Biochemist: What surface does the antibody Fv cover on our target, a DUF2190 family protein from Actinomycetes?

The target sequence is: MADYIPIFKPGDDITMTAGAAINAGELCYVSAANTVQKTAAAVEDWLGVATTDAPSGGKVGITSGGVQELAVAAAVVAGDVLISAANGRVTPIASETNYARVVGIALTAQSTTGQKCRVKMAR

The starting design is: VH: QVQLVQSGAEVKKPGASVKVSCKASGYNFDRADFHWVRQAPGQGLEWMGRIIFKFGSPKYAPRLQDRVTMTRDTSTSTVYMELSSLRSEDTAVYYCARNDVLEGTLIAYWGQGTTVTVSS VL: DVVMTQSPLSLPVTLGQPASISCKSSQSLLDANGYSVLNWFQQRPGQSPRRLIYEATNRDSGVPDRFSGSGSGTDFTLKISRVEAEDVGVYYCMQGVTDIPTFGQGTRLEIK

Backbone model:
């Protein structure tokens, strides 16, 4: 019986195909087989953060886990539980009850939409 | 559906104060930033400040910070702008506006405006 | 403060002809992910402002496709491909990249 060998190891960026144009730093979700797009709403199938710009059909590395910098769609304070929003951004969870949509916890505050906060990623 | 409904027109004397209300409804209003923008007759738009509804945290235009106070009331879903020591140049239409928190975009929705007239 | 400069300030246009409004900022309007935080508003006579364009190029829902926004960074343009009578009003650009939004002076569009 052959040993199991992972395709990617913990800490590796995951190489995916961009299903549409992606900017580096955007939160992405799995949109098709081996394919990601930036998030457009709160989703449970978010994967991680794009490490590079990619045109549609291009390759993009997705980093996951750890602490990431993500742009906010609304004002965030440290300790907020975050979900995904449009343009690969994060927003406070508010009344969301599908907790598979939780992206992480804010470590810093950010009051200016489109600017970054540090996020401890849930996965 | 997002709606912003403002209080009615006001006539004030110089030196008085005015407090304009903006009642919010619609999705996610409680996470939104609310902005106040005024427009003097025949003039352009002047940003006065904003309040983050969730925290009640205001930020004011530097020119007005000594005279303007912005507050909110969570029980009535209402934001307020109070301008003190009124002068004739404060005669304007006062608008509230809010962002779209799902898009992450600014000043997406506007109230109907409140006319404030300052005259002796 | 980020200064927003519009030109022209007055724009008489023949019905059915194109119109173009320029907006320039004193500094870059790019946010952390490279989006230009530039909105265009239309204010018809006697009405509240209405957002037409957000992030420089995106039309709001219900805005006719004859309106288009272009530009990035510091130089922006609002175009109307064929001006209609209902387009009369004042058009404002606004930056939101900083914590203090600022408006352009406005461009008054009229049918001549």
């Amino acid at each position: 019986m052959a040993d199991y060998i992972p395709i990617f190891k913990p800490g590796d960026d995951i190489t995916m195909t961009a299903g549409a144009a992606i900017n580096a730093g955007e939160l992405c979700y799995v949109s098709a087989a081996n394919t990601v797009q930036k998030t457009a709403a709160a989703v449970e199938d978010w994967l991680g953060v794009a490490t590079t710009d990619a045109p549609s059909g291009g390759k993009v590395g997705i980093t996951s886990g750890g602490v990431q910098e993500l742009a906010v769609a609304a004002a965030v304070v440290a300790g907020d539980v975050l979900i995904s929003a449009a343009n690969g951004r994060v927003t406070p969870i508010a009344s969301e009850t599908n907790y598979a949509r939780v992206v992480g916890i804010a470590l810093t505050a950010q009051s200016t939409t489109g600017q970054k906060c540090r996020v401890k990623m849930a996965r | 559906q997002v709606q912003l409904v403002q209080s009615g027109a006001e006539v004030k004397k110089p030196g008085a104060s005015v407090k304009v209300s903006c009642k919010a409804s619609g999705y996610n209003f409680d996470r939104a930033d609310f902005h106040w923008v005024r427009q003097a007759p025949g003039q352009g738009l002047e940003w006065m400040g904003r309040i983050i509804f969730k925290f009640g945290s205001p930020k004011y235009a530097p020119r007005l910070q000594d005279r303007v106070t912005m507050t909110r009331d969570t029980s009535t879903s209402t934001v307020y702008m109070e301008l003190s020591s009124l002068r004739s140049e404060d005669t304007a239409v006062y608008y509230c506006a809010r962002n779209d928190v799902l898009e992450g975009t600014l000043i997406a929705y506007w109230g109907q405006g409140t006319t404030v007239t300052v005259s002796s | 403060d980020v200064v927003m400069t519009q030109s022209p300030l007055s724009l008489p246009v023949t019905l059915g002809q194109p119109a173009s409004i320029s907006c320039k900022s004193s500094q870059s309007l790019l946010d952390a992910n490279g989006y230009s935080v530039l909105n265009w508003f239309q204010q018809r006579p006697g009405q509240s402002p209405r957002r037409l364009i957000y992030e420089a190029t995106n039309r709001d829902s219900g805005v006719p496709d004859r309106f288009s926004g272009s530009g990035s960074g510091t130089d922006f343009t609002l175009k109307i491909s064929r001006v209609e009578a209902e387009d009369v009003g004042v058009y404002y650009c606004m930056q939101g990249v900083t914590d203090i939004p600022t408006f352009g002076q406005g461009t008054r569009l009229e049918i001549k």

Structural biologist: It covers a patch of strands and loops, where small residues such as Ala74, Ala75 and Val77 accompany charged ones such as Glu26, Arg89 and Lys116. Every structure and binding effect here is computed, not measured. H: and L: mark the antibody's heavy and light chains, and target residues have no prefix. Numbering is sequential along each chain.

Biochemist: The first trial swaps H:aspartate 33 to phenylalanine, in CDR-H1. What happens?

Structural biologist: It scores below the starting design. The aspartate only grazes Ala75 and Ser111, so there is little direct contact to lose. The variant cannot be placed reliably on the target, though a bulky, rigid ring may fit poorly here.

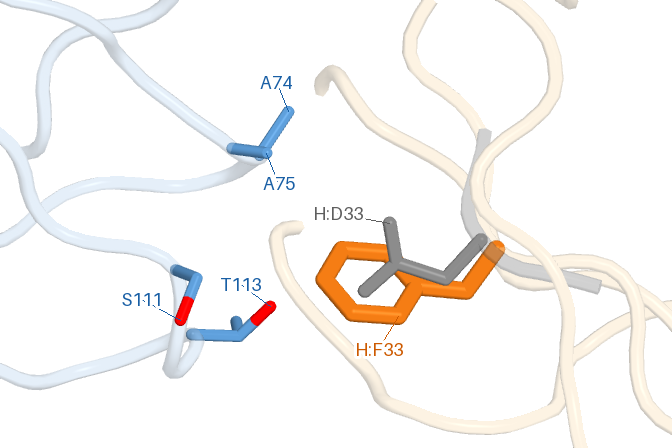
H:aspartate 33 to phenylalanine, with the old side chain gray, the new one orange, and target residues including Ala75 and Ser111 blue. In every panel, a dashed line is a polar contact in that particular model; some don't hold up in repeat predictions, and the text doesn't count them.

Biochemist: What about L:tyrosine 35 to histidine, in CDR-L1?

Structural biologist: That is predicted to diminish binding sharply. The tyrosine hydrogen-bonds to Glu26 and Lys38 and rests against Glu26 and Asn87. Histidine's placement is uncertain, but the shorter side chain probably cannot reach the same partners.

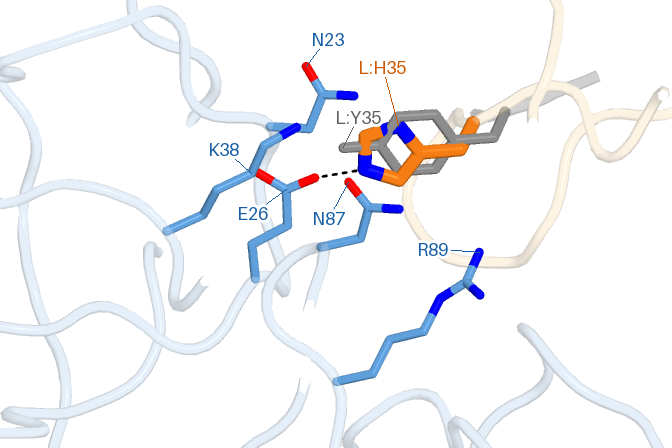
L:tyrosine 35 to histidine, near Glu26, Lys38 and Asn87.

Biochemist: And H:glycine 104 to tyrosine, in CDR-H3?

Structural biologist: It scores far below the starting design. The glycine's backbone hydrogen-bonds to Arg89, and no dependable arrangement emerges with tyrosine. Glycine permits tight turns and close approaches, either of which a large ring could prevent.

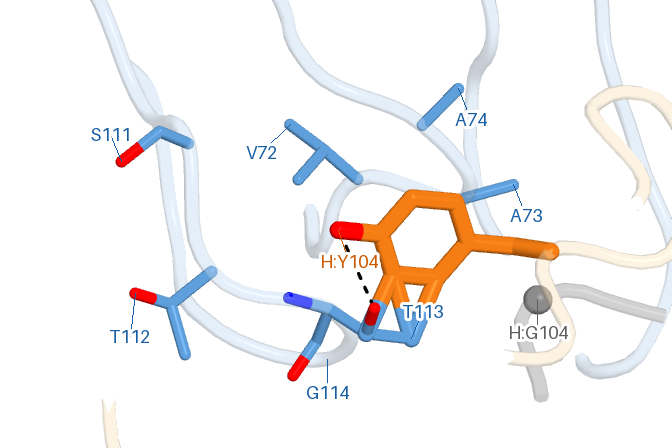
H:glycine 104 to tyrosine, near Ala73, Ala74 and the stretch from Ser111 to Gly114.

Biochemist: In the same loop, how does H:leucine 102 to threonine fare?

Structural biologist: Binding is predicted to diminish greatly. The leucine makes a backbone-to-backbone hydrogen bond with Ala86, and the variant has no trustworthy pose. Threonine could in principle make that bond too, so the contacts don't explain the loss. Its branching next to the backbone might alter the loop's shape.

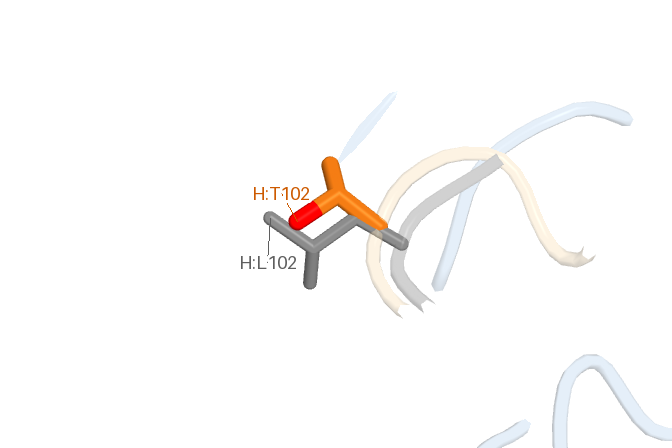
H:leucine 102 to threonine, with no target residue close enough to be drawn.

Biochemist: What does L:alanine 32 to serine do in CDR-L1?

Structural biologist: It is predicted to boost binding, making this the best design so far. Serine keeps alanine's backbone hydrogen bond with Gly114 and its contact with Lys116. The new hydroxyl also bonds to the backbone of Gly114, a likely source of the gain at little cost in space.

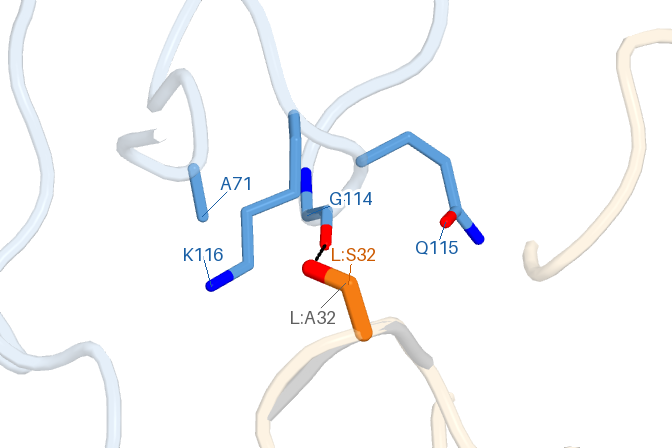
L:alanine 32 to serine, beside Gly114, Gln115 and Lys116.

Biochemist: With L:Ser32 carried forward, what comes of repeating H:aspartate 33 to phenylalanine?

Structural biologist: It scores far below the best design so far. Again the aspartate merely brushes Ala75 and Ser111, and again the variant cannot be positioned with confidence. The light-chain serine evidently does not make up for the ring.

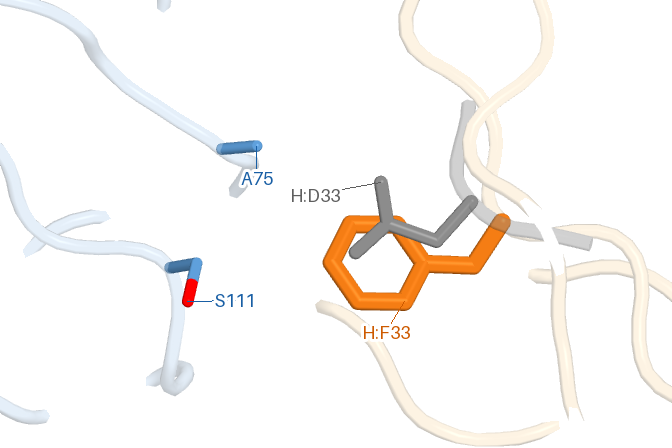
H:aspartate 33 to phenylalanine, beside Ala75 and Ser111.

Biochemist: And L:serine 32 to leucine?

Structural biologist: This swap is predicted to diminish binding severely, so serine stays. Leucine lacks the hydroxyl that bonds to Gly114, and its own contacts are unresolved. Since alanine also settles against Gly114 and Lys116, I suspect leucine is too large.

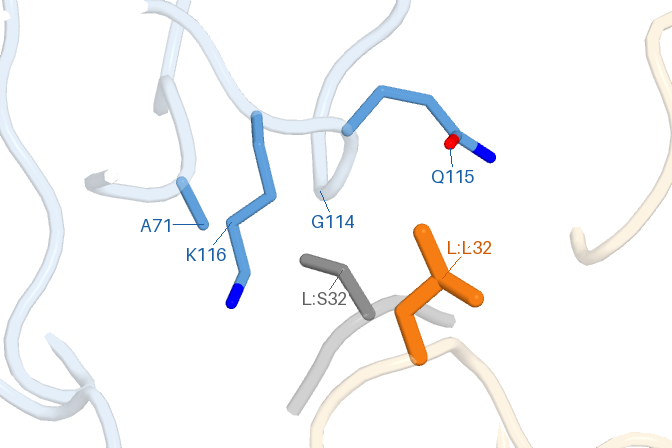
L:serine 32 to leucine, near Ala71, Gly114 and Lys116.

Biochemist: How about its neighbour, L:aspartate 31 to glutamate?

Structural biologist: That scores below the best design so far. The aspartate forms a salt bridge with Arg89 and lies against Gly114, while the glutamate variant gives no reliable pose. The charge is unchanged, which points to the extra length as the difficulty.

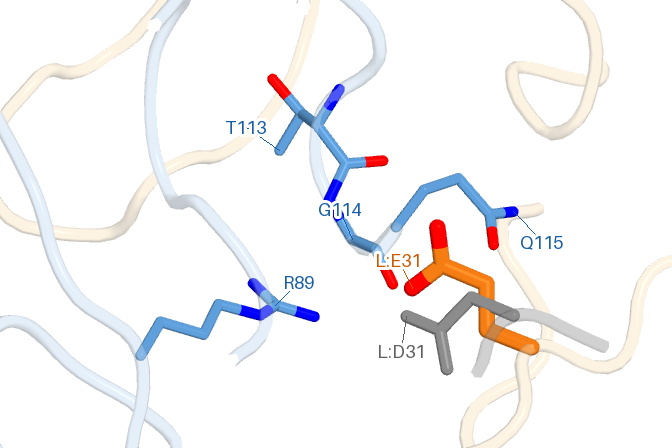
L:aspartate 31 to glutamate, with the variant laid onto the earlier design's pose near Arg89 and Gly114.

Biochemist: What follows from L:asparagine 33 to serine, also in CDR-L1?

Structural biologist: Binding is predicted to diminish. Asparagine bonds to Asn23 through its backbone, hydrogen-bonds to Lys116 and touches Glu26. Serine only skims Asn23, Ala71 and Lys116, and neighbouring L:Ser32 loses its backbone-to-backbone bond with Gly114. A side chain this short may leave the loop poorly supported.

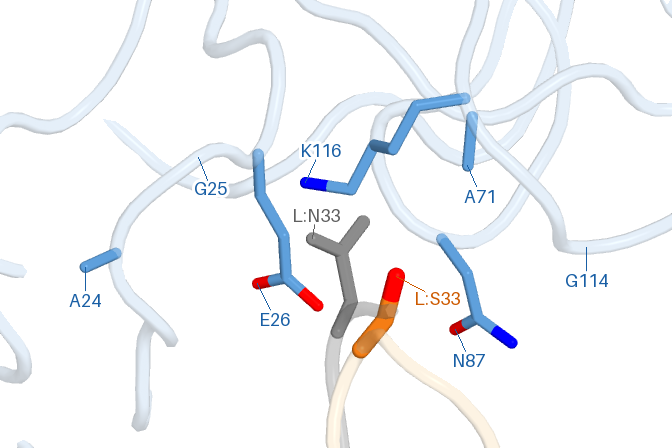
L:asparagine 33 to serine, near Glu26, Ala71, Gly114 and Lys116.

Biochemist: How does H:aspartate 33 to lysine fare?

Structural biologist: It scores above the best design so far and is carried forward with L:Ser32. Where aspartate hardly reaches the target, lysine hydrogen-bonds to the backbone of Ser111. Its long, flexible chain ends in a donor suited to a backbone carbonyl. Nearby, H:Arg31 gains a bond to the backbone of Ala75 and loses contact with Ala94, so the benefit may partly reflect that rearrangement.

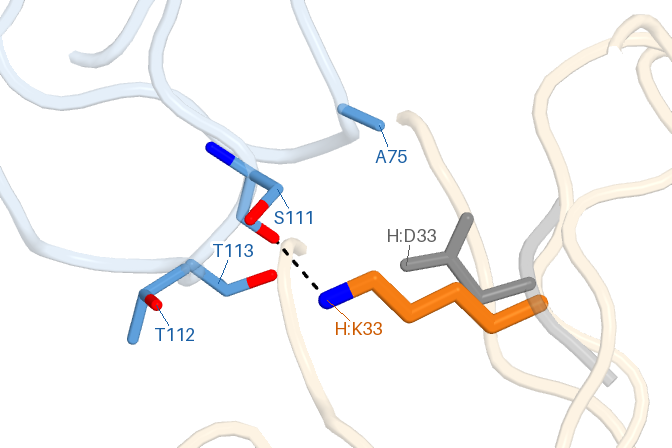
H:aspartate 33 to lysine, near Ala75, Ser111 and Thr113.

Biochemist: And H:glutamate 103 to tyrosine, in CDR-H3?

Structural biologist: The variant scores below the best design so far. Glutamate's backbone bond to Arg89 gives way to tyrosine leaning on Ala86. The backbone bonds from H:Val101 to Thr91 and from H:Leu102 to Ala86 disappear too. The ring's contact seems a poor trade for that network.

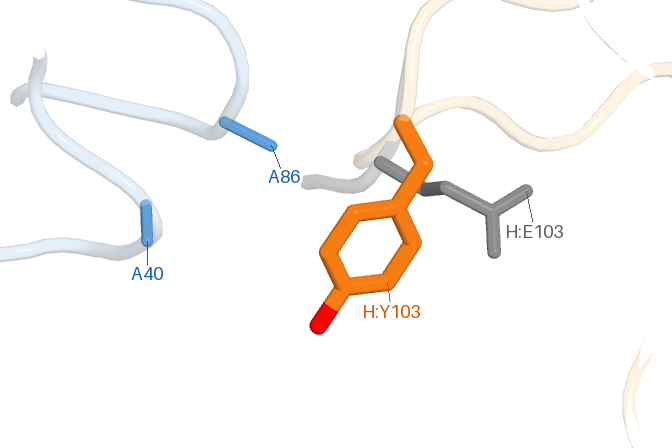
H:glutamate 103 to tyrosine, near Ala40 and Ala86.

Biochemist: What about H:aspartate 100 to isoleucine, in that loop?

Structural biologist: It is predicted to diminish binding greatly. Aspartate makes only glancing contact with Ala73, and isoleucine finds no lasting partner, so direct contacts explain little. However, H:Val101 loses its backbone bond to Thr91, suggesting that the aspartate helps hold the loop in shape.

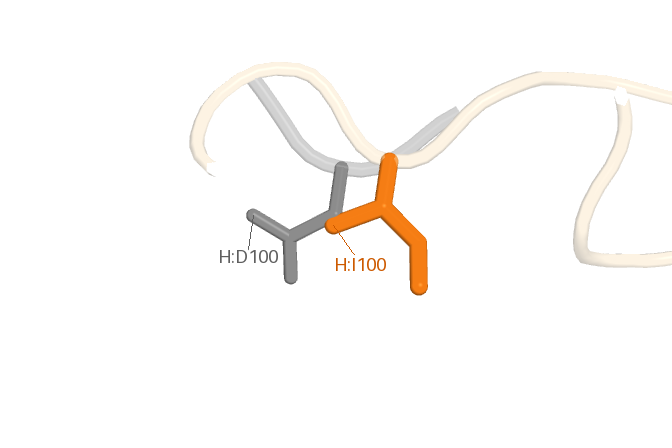
H:aspartate 100 to isoleucine, with no target residue near enough to be drawn.

Biochemist: What does L:asparagine 33 to leucine do?

Structural biologist: It is predicted to boost binding and joins the best design so far. Leucine keeps the backbone bond to Asn23 and nestles against Gly25, Glu26, Ala71 and Arg89. The hydrogen bond to Lys116 goes, as does the salt bridge between L:Asp31 and Arg89. Even charged residues offer nonpolar carbon along their side chains, and the broader packing apparently outweighs those losses.

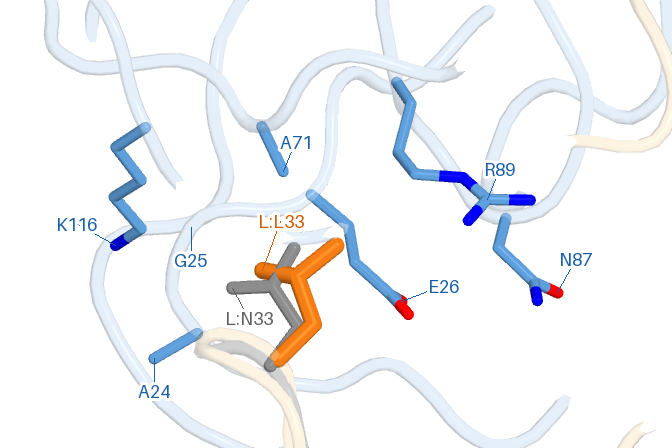
L:asparagine 33 to leucine, among Gly25, Glu26, Ala71 and Arg89.

Biochemist: And H:lysine 33 to phenylalanine?

Structural biologist: That scores far below the best design so far, so lysine stays. The variant's pose is uncertain, but a phenyl ring cannot donate lysine's hydrogen bond to Ser111. Phenylalanine also loses to aspartate, which lacks that bond, so its shape or nonpolar character probably matters as well.

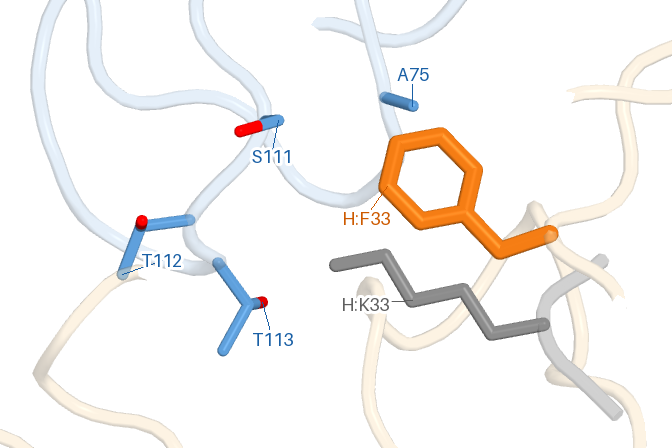
H:lysine 33 to phenylalanine, near Ala75, Ser111 and Thr112.

Biochemist: Which design is best overall?

Structural biologist: The one combining L:alanine 32 to serine, H:aspartate 33 to lysine and L:asparagine 33 to leucine. It scores far above the start, and its interface is predicted with moderate confidence.

Its sequence is: VH: QVQLVQSGAEVKKPGASVKVSCKASGYNFDRAKFHWVRQAPGQGLEWMGRIIFKFGSPKYAPRLQDRVTMTRDTSTSTVYMELSSLRSEDTAVYYCARNDVLEGTLIAYWGQGTTVTVSS VL: DVVMTQSPLSLPVTLGQPASISCKSSQSLLDSLGYSVLNWFQQRPGQSPRRLIYEATNRDSGVPDRFSGSGSGTDFTLKISRVEAEDVGVYYCMQGVTDIPTFGQGTRLEIK

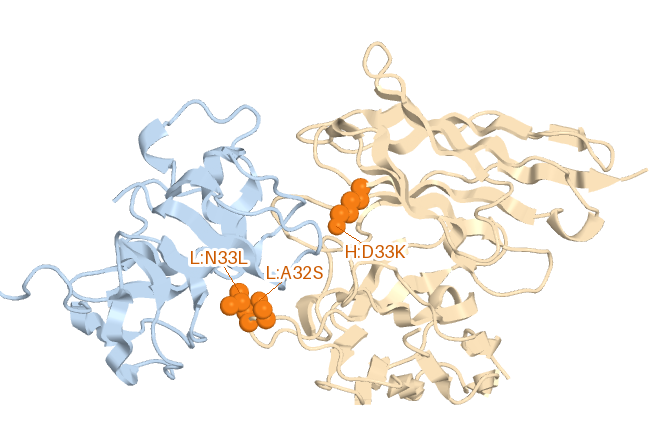
The whole final complex, with the target pale blue, the binder pale orange and the side chains that differ from the start as orange spheres.

Biochemist: So what does this target want from a binder?

Structural biologist: In CDR-L1, the predictions favor a small hydroxyl at L:32 for the backbone of Gly114, a medium-sized hydrophobic side chain at L:33 against Gly25 and Ala71, and tyrosine at L:35 to reach Glu26 and Lys38. They prefer aspartate to glutamate at L:31.

In the heavy chain, they favor a long, flexible donor at H:33 for the backbone of Ser111. They also favor preserving H:Asp100 through H:Gly104, a stretch whose backbone bonds to Ala86, Arg89 and Thr91. The modelled interface further rests on H:Arg31 with Ala75 and Asp80, H:Phe55 with Val77, and L:Glu55 with Asn87 and Arg89, though no swap tests those positions.

The predictions argue against phenylalanine at H:33, bulk at L:32, shorter side chains at L:33 or L:35, and swaps that might reshape CDR-H3, even where the side chain being replaced scarcely meets the target.